The target was the NAD(P)H-binding protein of Levilactobacillus brevis.

Target sequence: MKDSGLVRIKLVICQTKADMTLLIDLDGAVKTMQAAEIAGVSRFLMISMLFAEDRNLWADPLKPLYVAKFYADNWLVRQTHLDYTIVQPGALSFHAGTGLIKSDPLAVGSVPRADLAAFLVAALHAPQTIGKTIPLLSGDQSIAQVIDQL

Starting nanobody (VHH), numbered sequentially along the chain: QVKLEESGGGSVQTGGSLRLTCAASGRTDDLYITGWFRQAPGKEREFVSGILSNGEDLGYADSVKGRFTISRDNAKNTVDLQMNSLKPEDTAIYYCAASLDPFFLLTPSDFAYWGQGTQVTVSS

All structures and outcomes here were predicted by computer, not measured.

The first step, p.Ile33Ser, left predicted binding about the same. Ile33, in the binder's CDR1, had only grazed target Ala91, and the smaller, polar serine made no lasting contact. A backbone hydrogen bond between binder Phe104 and target Leu92 also disappeared. The isoleucine apparently contributed little, but with nothing gained, the starting design was retained.

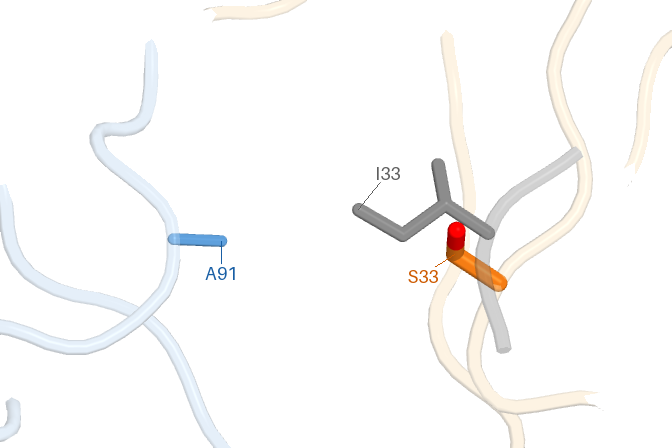
The p.Ile33Ser change beside target Ala91, with the old side chain in gray, the new one in orange and the target in blue. Only one of the repeated predictions is pictured each time, with dashes for its possible hydrogen bonds; a bond that most other predictions lack is treated as absent in the text.

With p.Leu105Met + p.Thr107Arg in CDR3, the nanobody was predicted to bind more weakly. Binder Leu105 had rested against target Leu92 and hydrogen-bonded through its backbone to target Arg113, while binder Thr107 had no stable partner. The variant could not be placed reliably on the target, so its contacts offered no explanation and neither change could be singled out. Both were dropped.

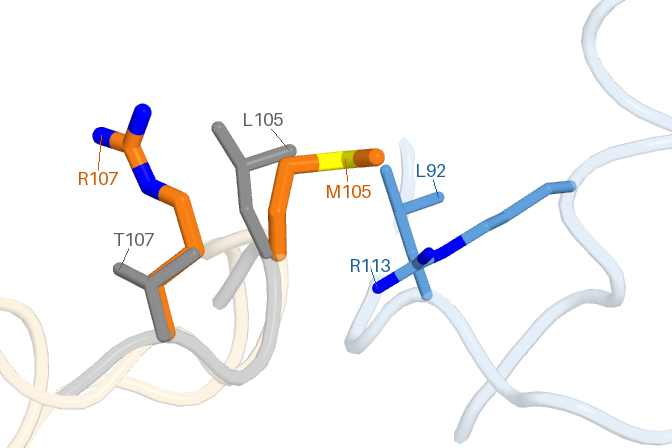
The p.Leu105Met + p.Thr107Arg variant laid onto the earlier design's pose, near target Leu92 and Arg113.

In CDR2, p.Asp57Gln was inferior by the score. Binder Asp57 had hydrogen-bonded to target His95 through both its backbone and its side chain. Glutamine is longer and uncharged and may have suited that arrangement less well, although the variant's position on the target was too uncertain to tell. The aspartate stayed.

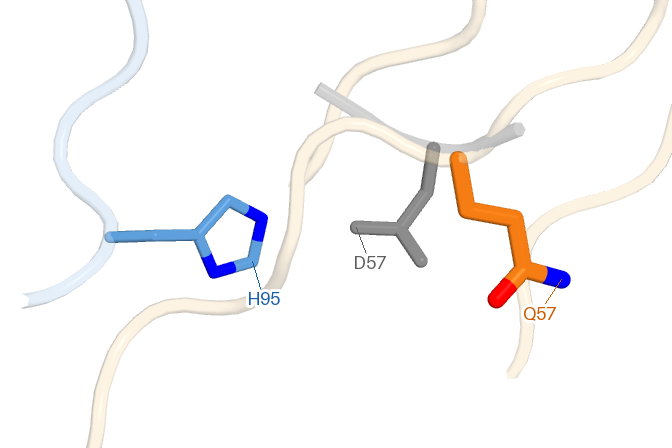
The p.Asp57Gln change beside target His95.

The CDR3 change p.Asp101Met was predicted to boost binding greatly. Aspartate had lain against target Leu62 and Tyr66, with a hydrogen bond to the tyrosine. Methionine gave up that bond and packed against target Phe51, Leu57 and Tyr66. Elsewhere, binder Tyr32 gained contact with target Phe51, and binder Leu52 with target Val108 and Ser110, although the backbone bond from binder Phe104 to target Leu92 was lost. Burying a charge is costly, so a flexible, nonpolar chain probably suited this hydrophobic patch better. This variant became the best design so far.

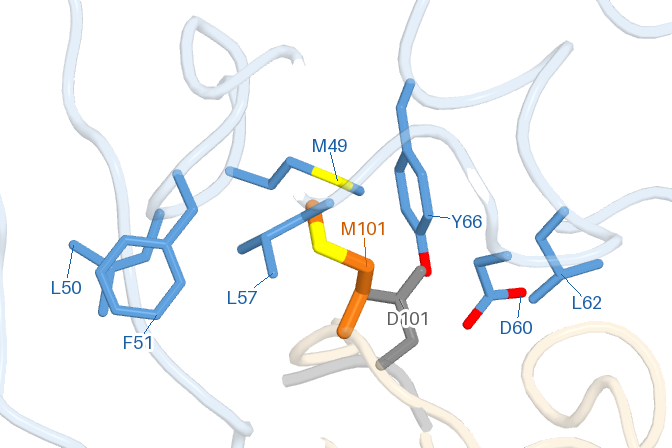
The p.Asp101Met change among target residues including Phe51, Leu57, Leu62 and Tyr66.

Predicted binding was stronger after p.Tyr32Ile + p.Asp110Ile. In CDR1, Tyr32 had packed against target Phe51 and Val108 and bonded to the backbone of Gly109, whereas isoleucine only brushed Val108. In CDR3, Ile110 settled against target Leu62, which aspartate had scarcely reached. Binder Met101 added contacts with target Trp58, Ala59 and Leu62. Meanwhile, binder Leu52 left target Val108 and Ser110, and binder Asn54 lost a hydrogen bond to the Val108 backbone. Better nonpolar packing by CDR3 may have outweighed these losses, but neither change was tested alone. Both were carried forward.

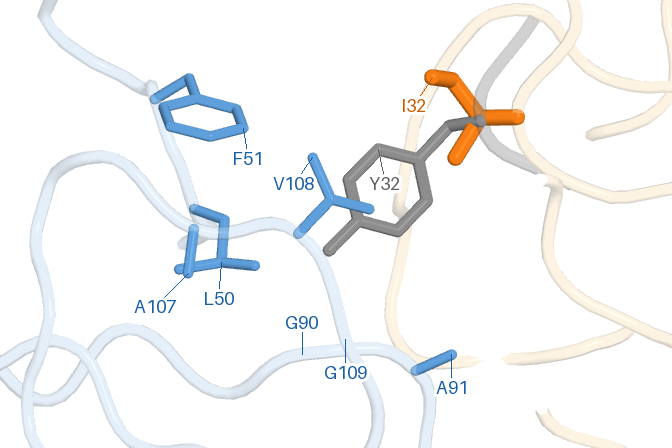
The p.Tyr32Ile change near target residues including Phe51, Val108 and Gly109.

The next step, p.Leu100Phe, gave what was expected to be a weaker binder. Leu100 in CDR3 had leaned on target Ala59, but phenylalanine found no steady partner, and the neighboring binder Met101 lost target Trp58, Ala59 and Leu62. The bulkier ring may have displaced this stretch of the loop, so that the cost spread beyond the altered residue. Leucine was kept.

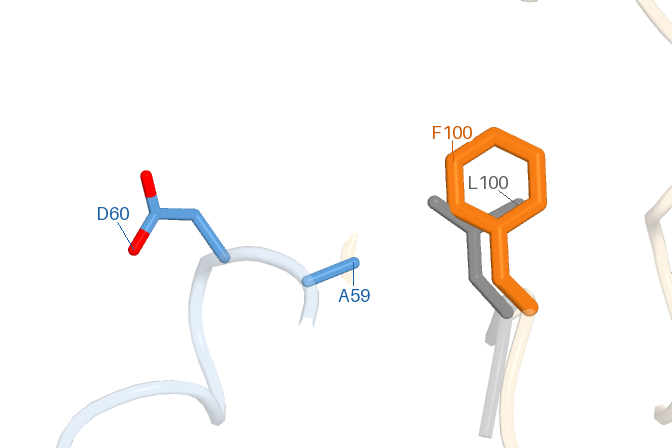
The p.Leu100Phe change beside target Ala59 and Asp60.

A design carrying p.Leu31Ile in CDR1 was predicted to bind more tightly. Neither residue made a lasting contact with the target, so the contacts did not explain the gain. Isoleucine branches closer to the backbone and might have influenced the shape of the loop, though that was only a conjecture. The change joined the best design so far.

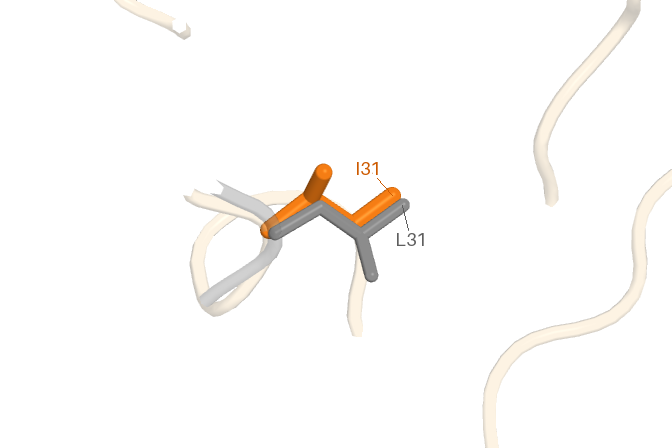
The p.Leu31Ile change, with no target residue close enough to be drawn.

Back in CDR3, p.Met101Leu was predicted to diminish binding. Methionine had spanned target Leu57, Trp58, Ala59, Leu62 and Tyr66, of which leucine held only Leu62 and Tyr66. Binder Phe103 also lost contact with target Tyr66. Both side chains are nonpolar and similar in volume, which suggested that the reach of the unbranched methionine mattered. The change was discarded.

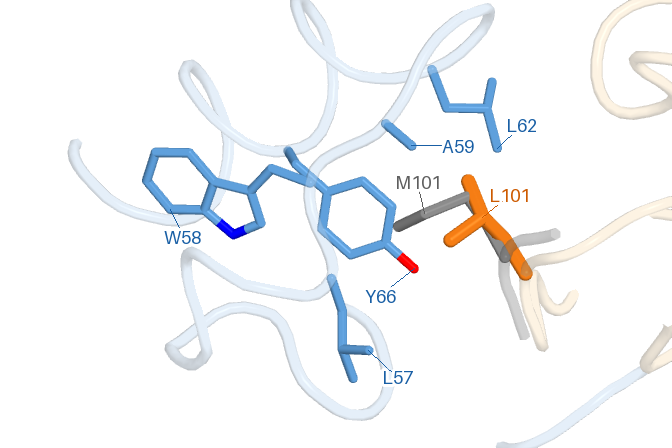
The p.Met101Leu change with target Leu57, Trp58, Ala59, Leu62 and Tyr66.

The CDR3 pair p.Leu105Val + p.Leu106Ile proved inferior by the score. Binder Leu105 had lightly touched target Val12, Cys14 and Leu92, and the shorter valine no longer reached Val12. At binder position 106, faint contacts with target Leu92 and Phe94 became faint contacts with Ala91 and Leu92. Binder Phe103 also parted from target Tyr66. The leucines may have helped to position the loop, but their separate roles remained unresolved, and both stayed.

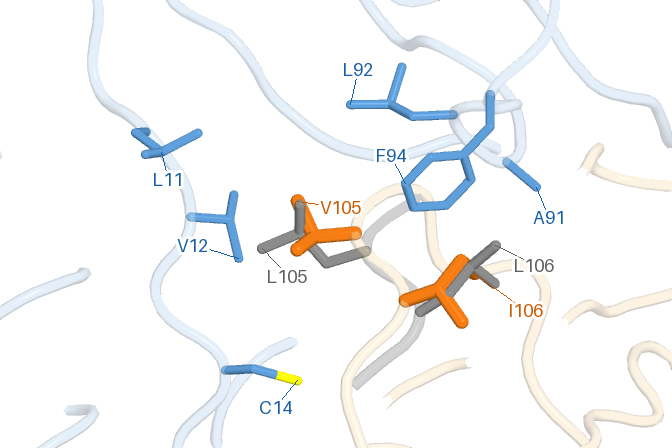
The p.Leu105Val + p.Leu106Ile changes near target residues including Val12, Cys14, Leu92 and Phe94.

Predicted binding was far weaker with p.Met101Phe. The ring kept contact with target Leu57 and Ala59 but lost Trp58, Leu62 and Tyr66. Binder Leu58 came away from target Ala91, and binder Phe104 from target Ile47, while a new contact between binder Ala112 and target Pro61 did not compensate. A rigid ring probably could not follow the surface as methionine had, and Met101 was retained.

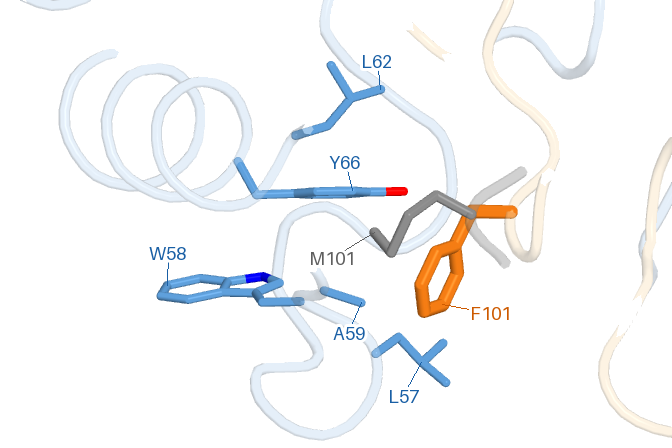
The p.Met101Phe change with target Leu57, Trp58, Ala59, Leu62 and Tyr66.

After p.Phe104Leu, the nanobody was expected to be a much weaker binder. In the best design so far, this CDR3 phenylalanine lay against target Val12, Ile47, Met49, Pro89 and Leu92 and shared a backbone hydrogen bond with Leu92. Leucine preserved the bond but reached only Pro89 and Leu92. Binder Leu106 gained target Phe94, while binder Leu58 lost target Ala91. The smaller side chain seemed to leave a hydrophobic pocket partly empty, and it was not adopted.

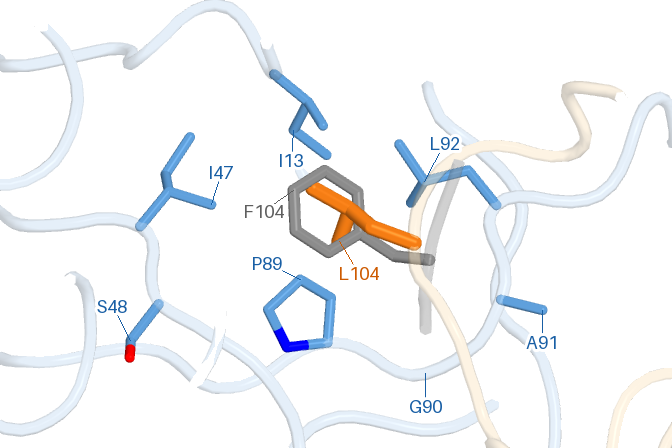
The p.Phe104Leu change near target residues including Ile47, Pro89 and Leu92.

In CDR2, p.Leu58Pro was predicted to diminish binding sharply. Binder Leu58 had packed against target Ala91 and formed a backbone-to-backbone hydrogen bond with target Phe94. Proline lacks an amide hydrogen and restricts the backbone, so it could have disrupted this pairing, but no trustworthy model of the complex emerged to check the idea. Leucine remained.

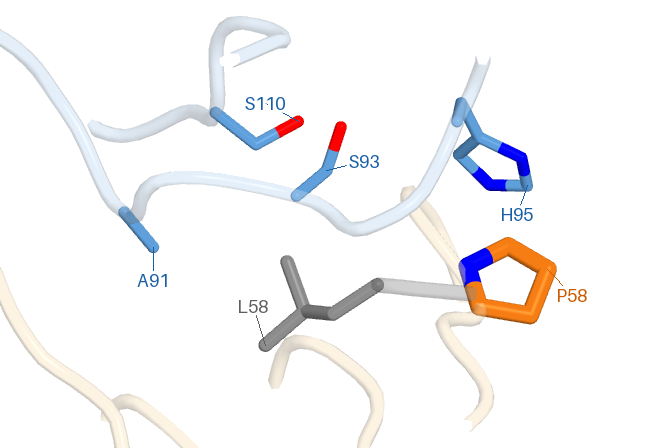
The p.Leu58Pro variant laid onto the earlier design's pose, near target Ala91, Ser93, His95 and Ser110.

The p.Phe103Ile variant was predicted to bind far more weakly. The CDR3 ring had bridged target Val12, Cys14 and Met49 and the helical residues Leu62, Leu65 and Tyr66, whereas isoleucine met only Leu62. Binder Leu58 shifted from target Ala91 to Ser93, and binder Leu106 picked up target Phe94. A broad aromatic face apparently covered this site in a way that a compact branched chain could not, and the change was dropped.

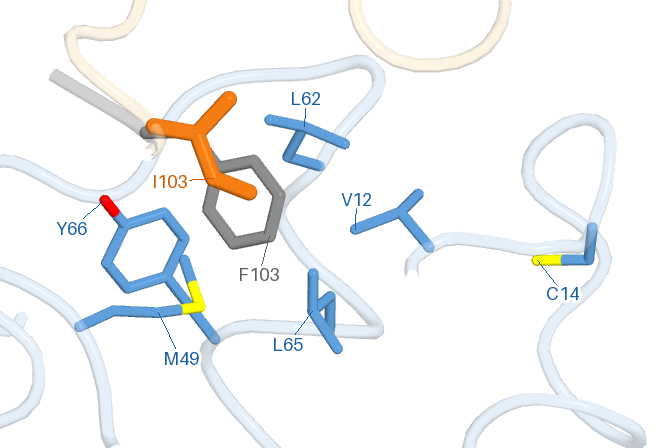
The p.Phe103Ile change with target Val12, Cys14, Met49, Leu62, Leu65 and Tyr66.

With p.Ile110Tyr, predicted binding was weaker. Tyrosine exchanged the isoleucine's contact with target Leu62 for one with Leu65 and a hydrogen bond to the backbone of Cys14. Binder Phe104 gained target Ser48, but binder Met101 lost target Trp58, Ala59 and Leu62. The new bond seemingly did not repay the lost packing, so Ile110 stayed.

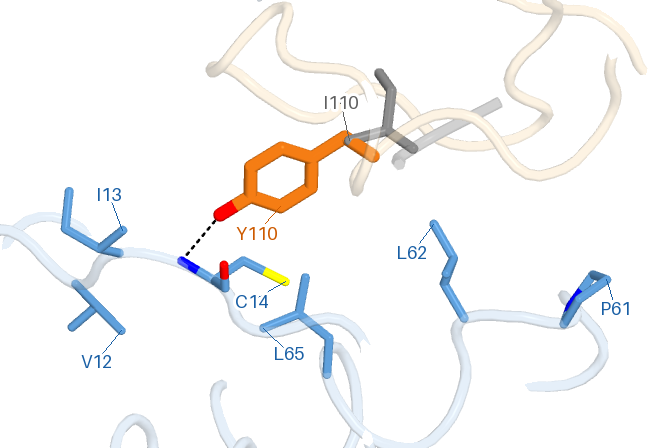
The p.Ile110Tyr change near target residues including Cys14, Leu62 and Leu65.

At the same position, p.Ile110Leu was far inferior by the score. Leucine still rested on target Leu62, and the differences lay elsewhere: binder Phe103 lost target Met49, Leu65 and Tyr66, while binder Pro102 gained target Val108. Taken with the tyrosine result, this suggested that the shape of isoleucine helped other CDR3 side chains to sit well against the target. It was again retained.

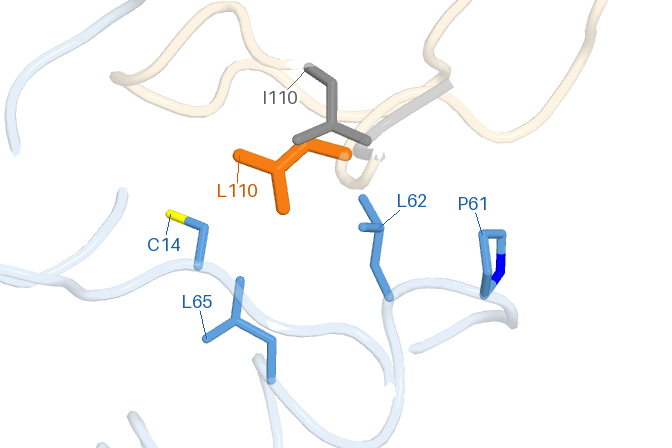
The p.Ile110Leu change with target Cys14, Pro61, Leu62 and Leu65.

The change p.Phe104Ile was predicted to diminish binding. Like leucine at this position, isoleucine kept target Pro89, Leu92 and the backbone hydrogen bond but lost Val12, Ile47 and Met49. Binder Leu106 gained target Phe94, and binder Phe103 lost target Tyr66. Both replacements pointed to a pocket better filled by the ring, although the contacts did not explain why isoleucine cost less than leucine. Phenylalanine was kept.

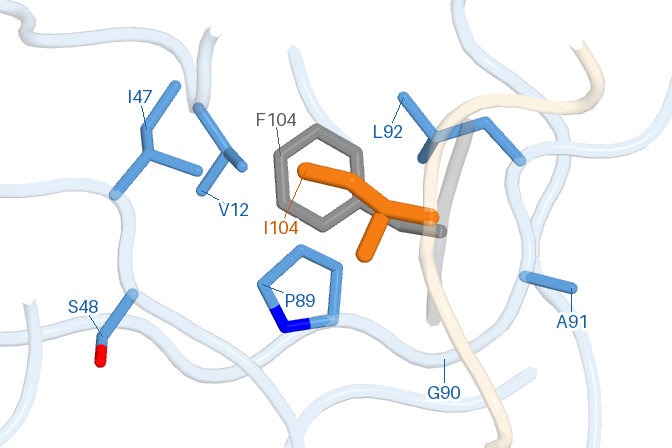
The p.Phe104Ile change near target residues including Val12, Ile47, Pro89 and Leu92.

Combining p.Met101Tyr + p.Phe103Ser gave a design expected to be a weaker binder. Binder Tyr101 packed against target Leu62 and Tyr66 and hydrogen-bonded to the Ala59 backbone, but lost Leu57 and Trp58. Binder Ser103 gave up the ring's contacts, instead touching target Leu50 and bonding to the backbones of Leu50 and Pro89. Binder Leu106 and Ala112 gained target Phe94 and Pro61, respectively. The polar bonds may have partly offset the lost nonpolar packing, though the effects of the two changes could not be separated. Neither was kept.

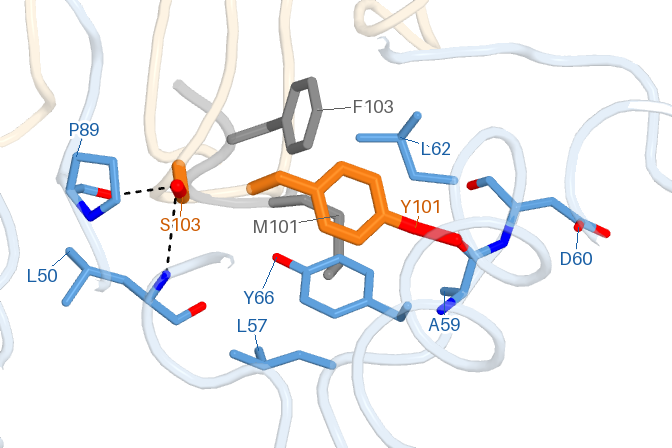
The p.Met101Tyr + p.Phe103Ser changes near target residues including Leu50, Ala59, Leu62, Tyr66 and Pro89.

The best design overall carried p.Leu31Ile + p.Tyr32Ile + p.Asp101Met + p.Asp110Ile. It was predicted to bind far more tightly than the starting nanobody, and its interface was modelled with confidence.

Final sequence: QVKLEESGGGSVQTGGSLRLTCAASGRTDDIIITGWFRQAPGKEREFVSGILSNGEDLGYADSVKGRFTISRDNAKNTVDLQMNSLKPEDTAIYYCAASLMPFFLLTPSIFAYWGQGTQVTVSS

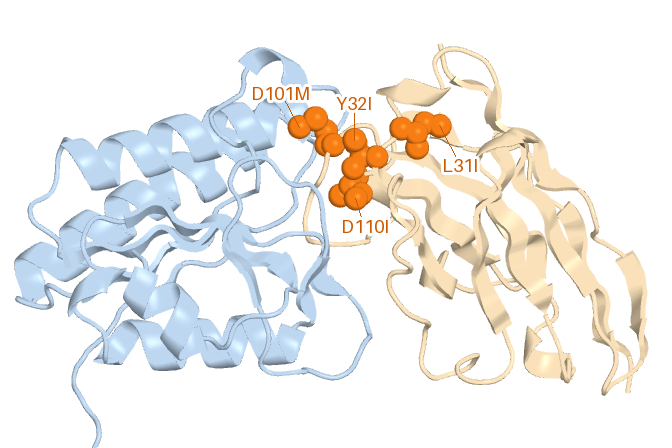
The whole final complex, with the target in pale blue, the binder in pale orange and the side chains that differ from the start as orange spheres.

Against this target, the predictions favored a hydrophobic CDR3 with closely matched side-chain shapes. Binder position 101 did best with a long, flexible methionine lying across target Leu57, Trp58, Ala59, Leu62 and Tyr66. Binder positions 103 and 104 did best with phenylalanine rings, the former reaching target Leu62, Leu65 and Tyr66 and the latter Ile47, Pro89 and Leu92. Isoleucine was preferred at binder position 110, against target Leu62, and leucine at position 100. In CDR1, Ile31 helped without a steady contact, while Ile32 was never assessed alone. CDR2 supplied the polar side of the interface, with binder Glu56 bonded to target Ser110, binder Asp57 and Gly59 to target His95, and the backbone of binder Leu58 to target Phe94.

The predictions disfavored a charge, a branch or a ring at binder position 101, smaller side chains at 103 and 104, leucine or tyrosine at 110, phenylalanine at 100, glutamine at 57 and proline at 58, as well as both paired changes involving Leu105. They favored keeping broad nonpolar packing over trading it for new hydrogen bonds, and even an exchange between leucine and isoleucine could not be assumed harmless.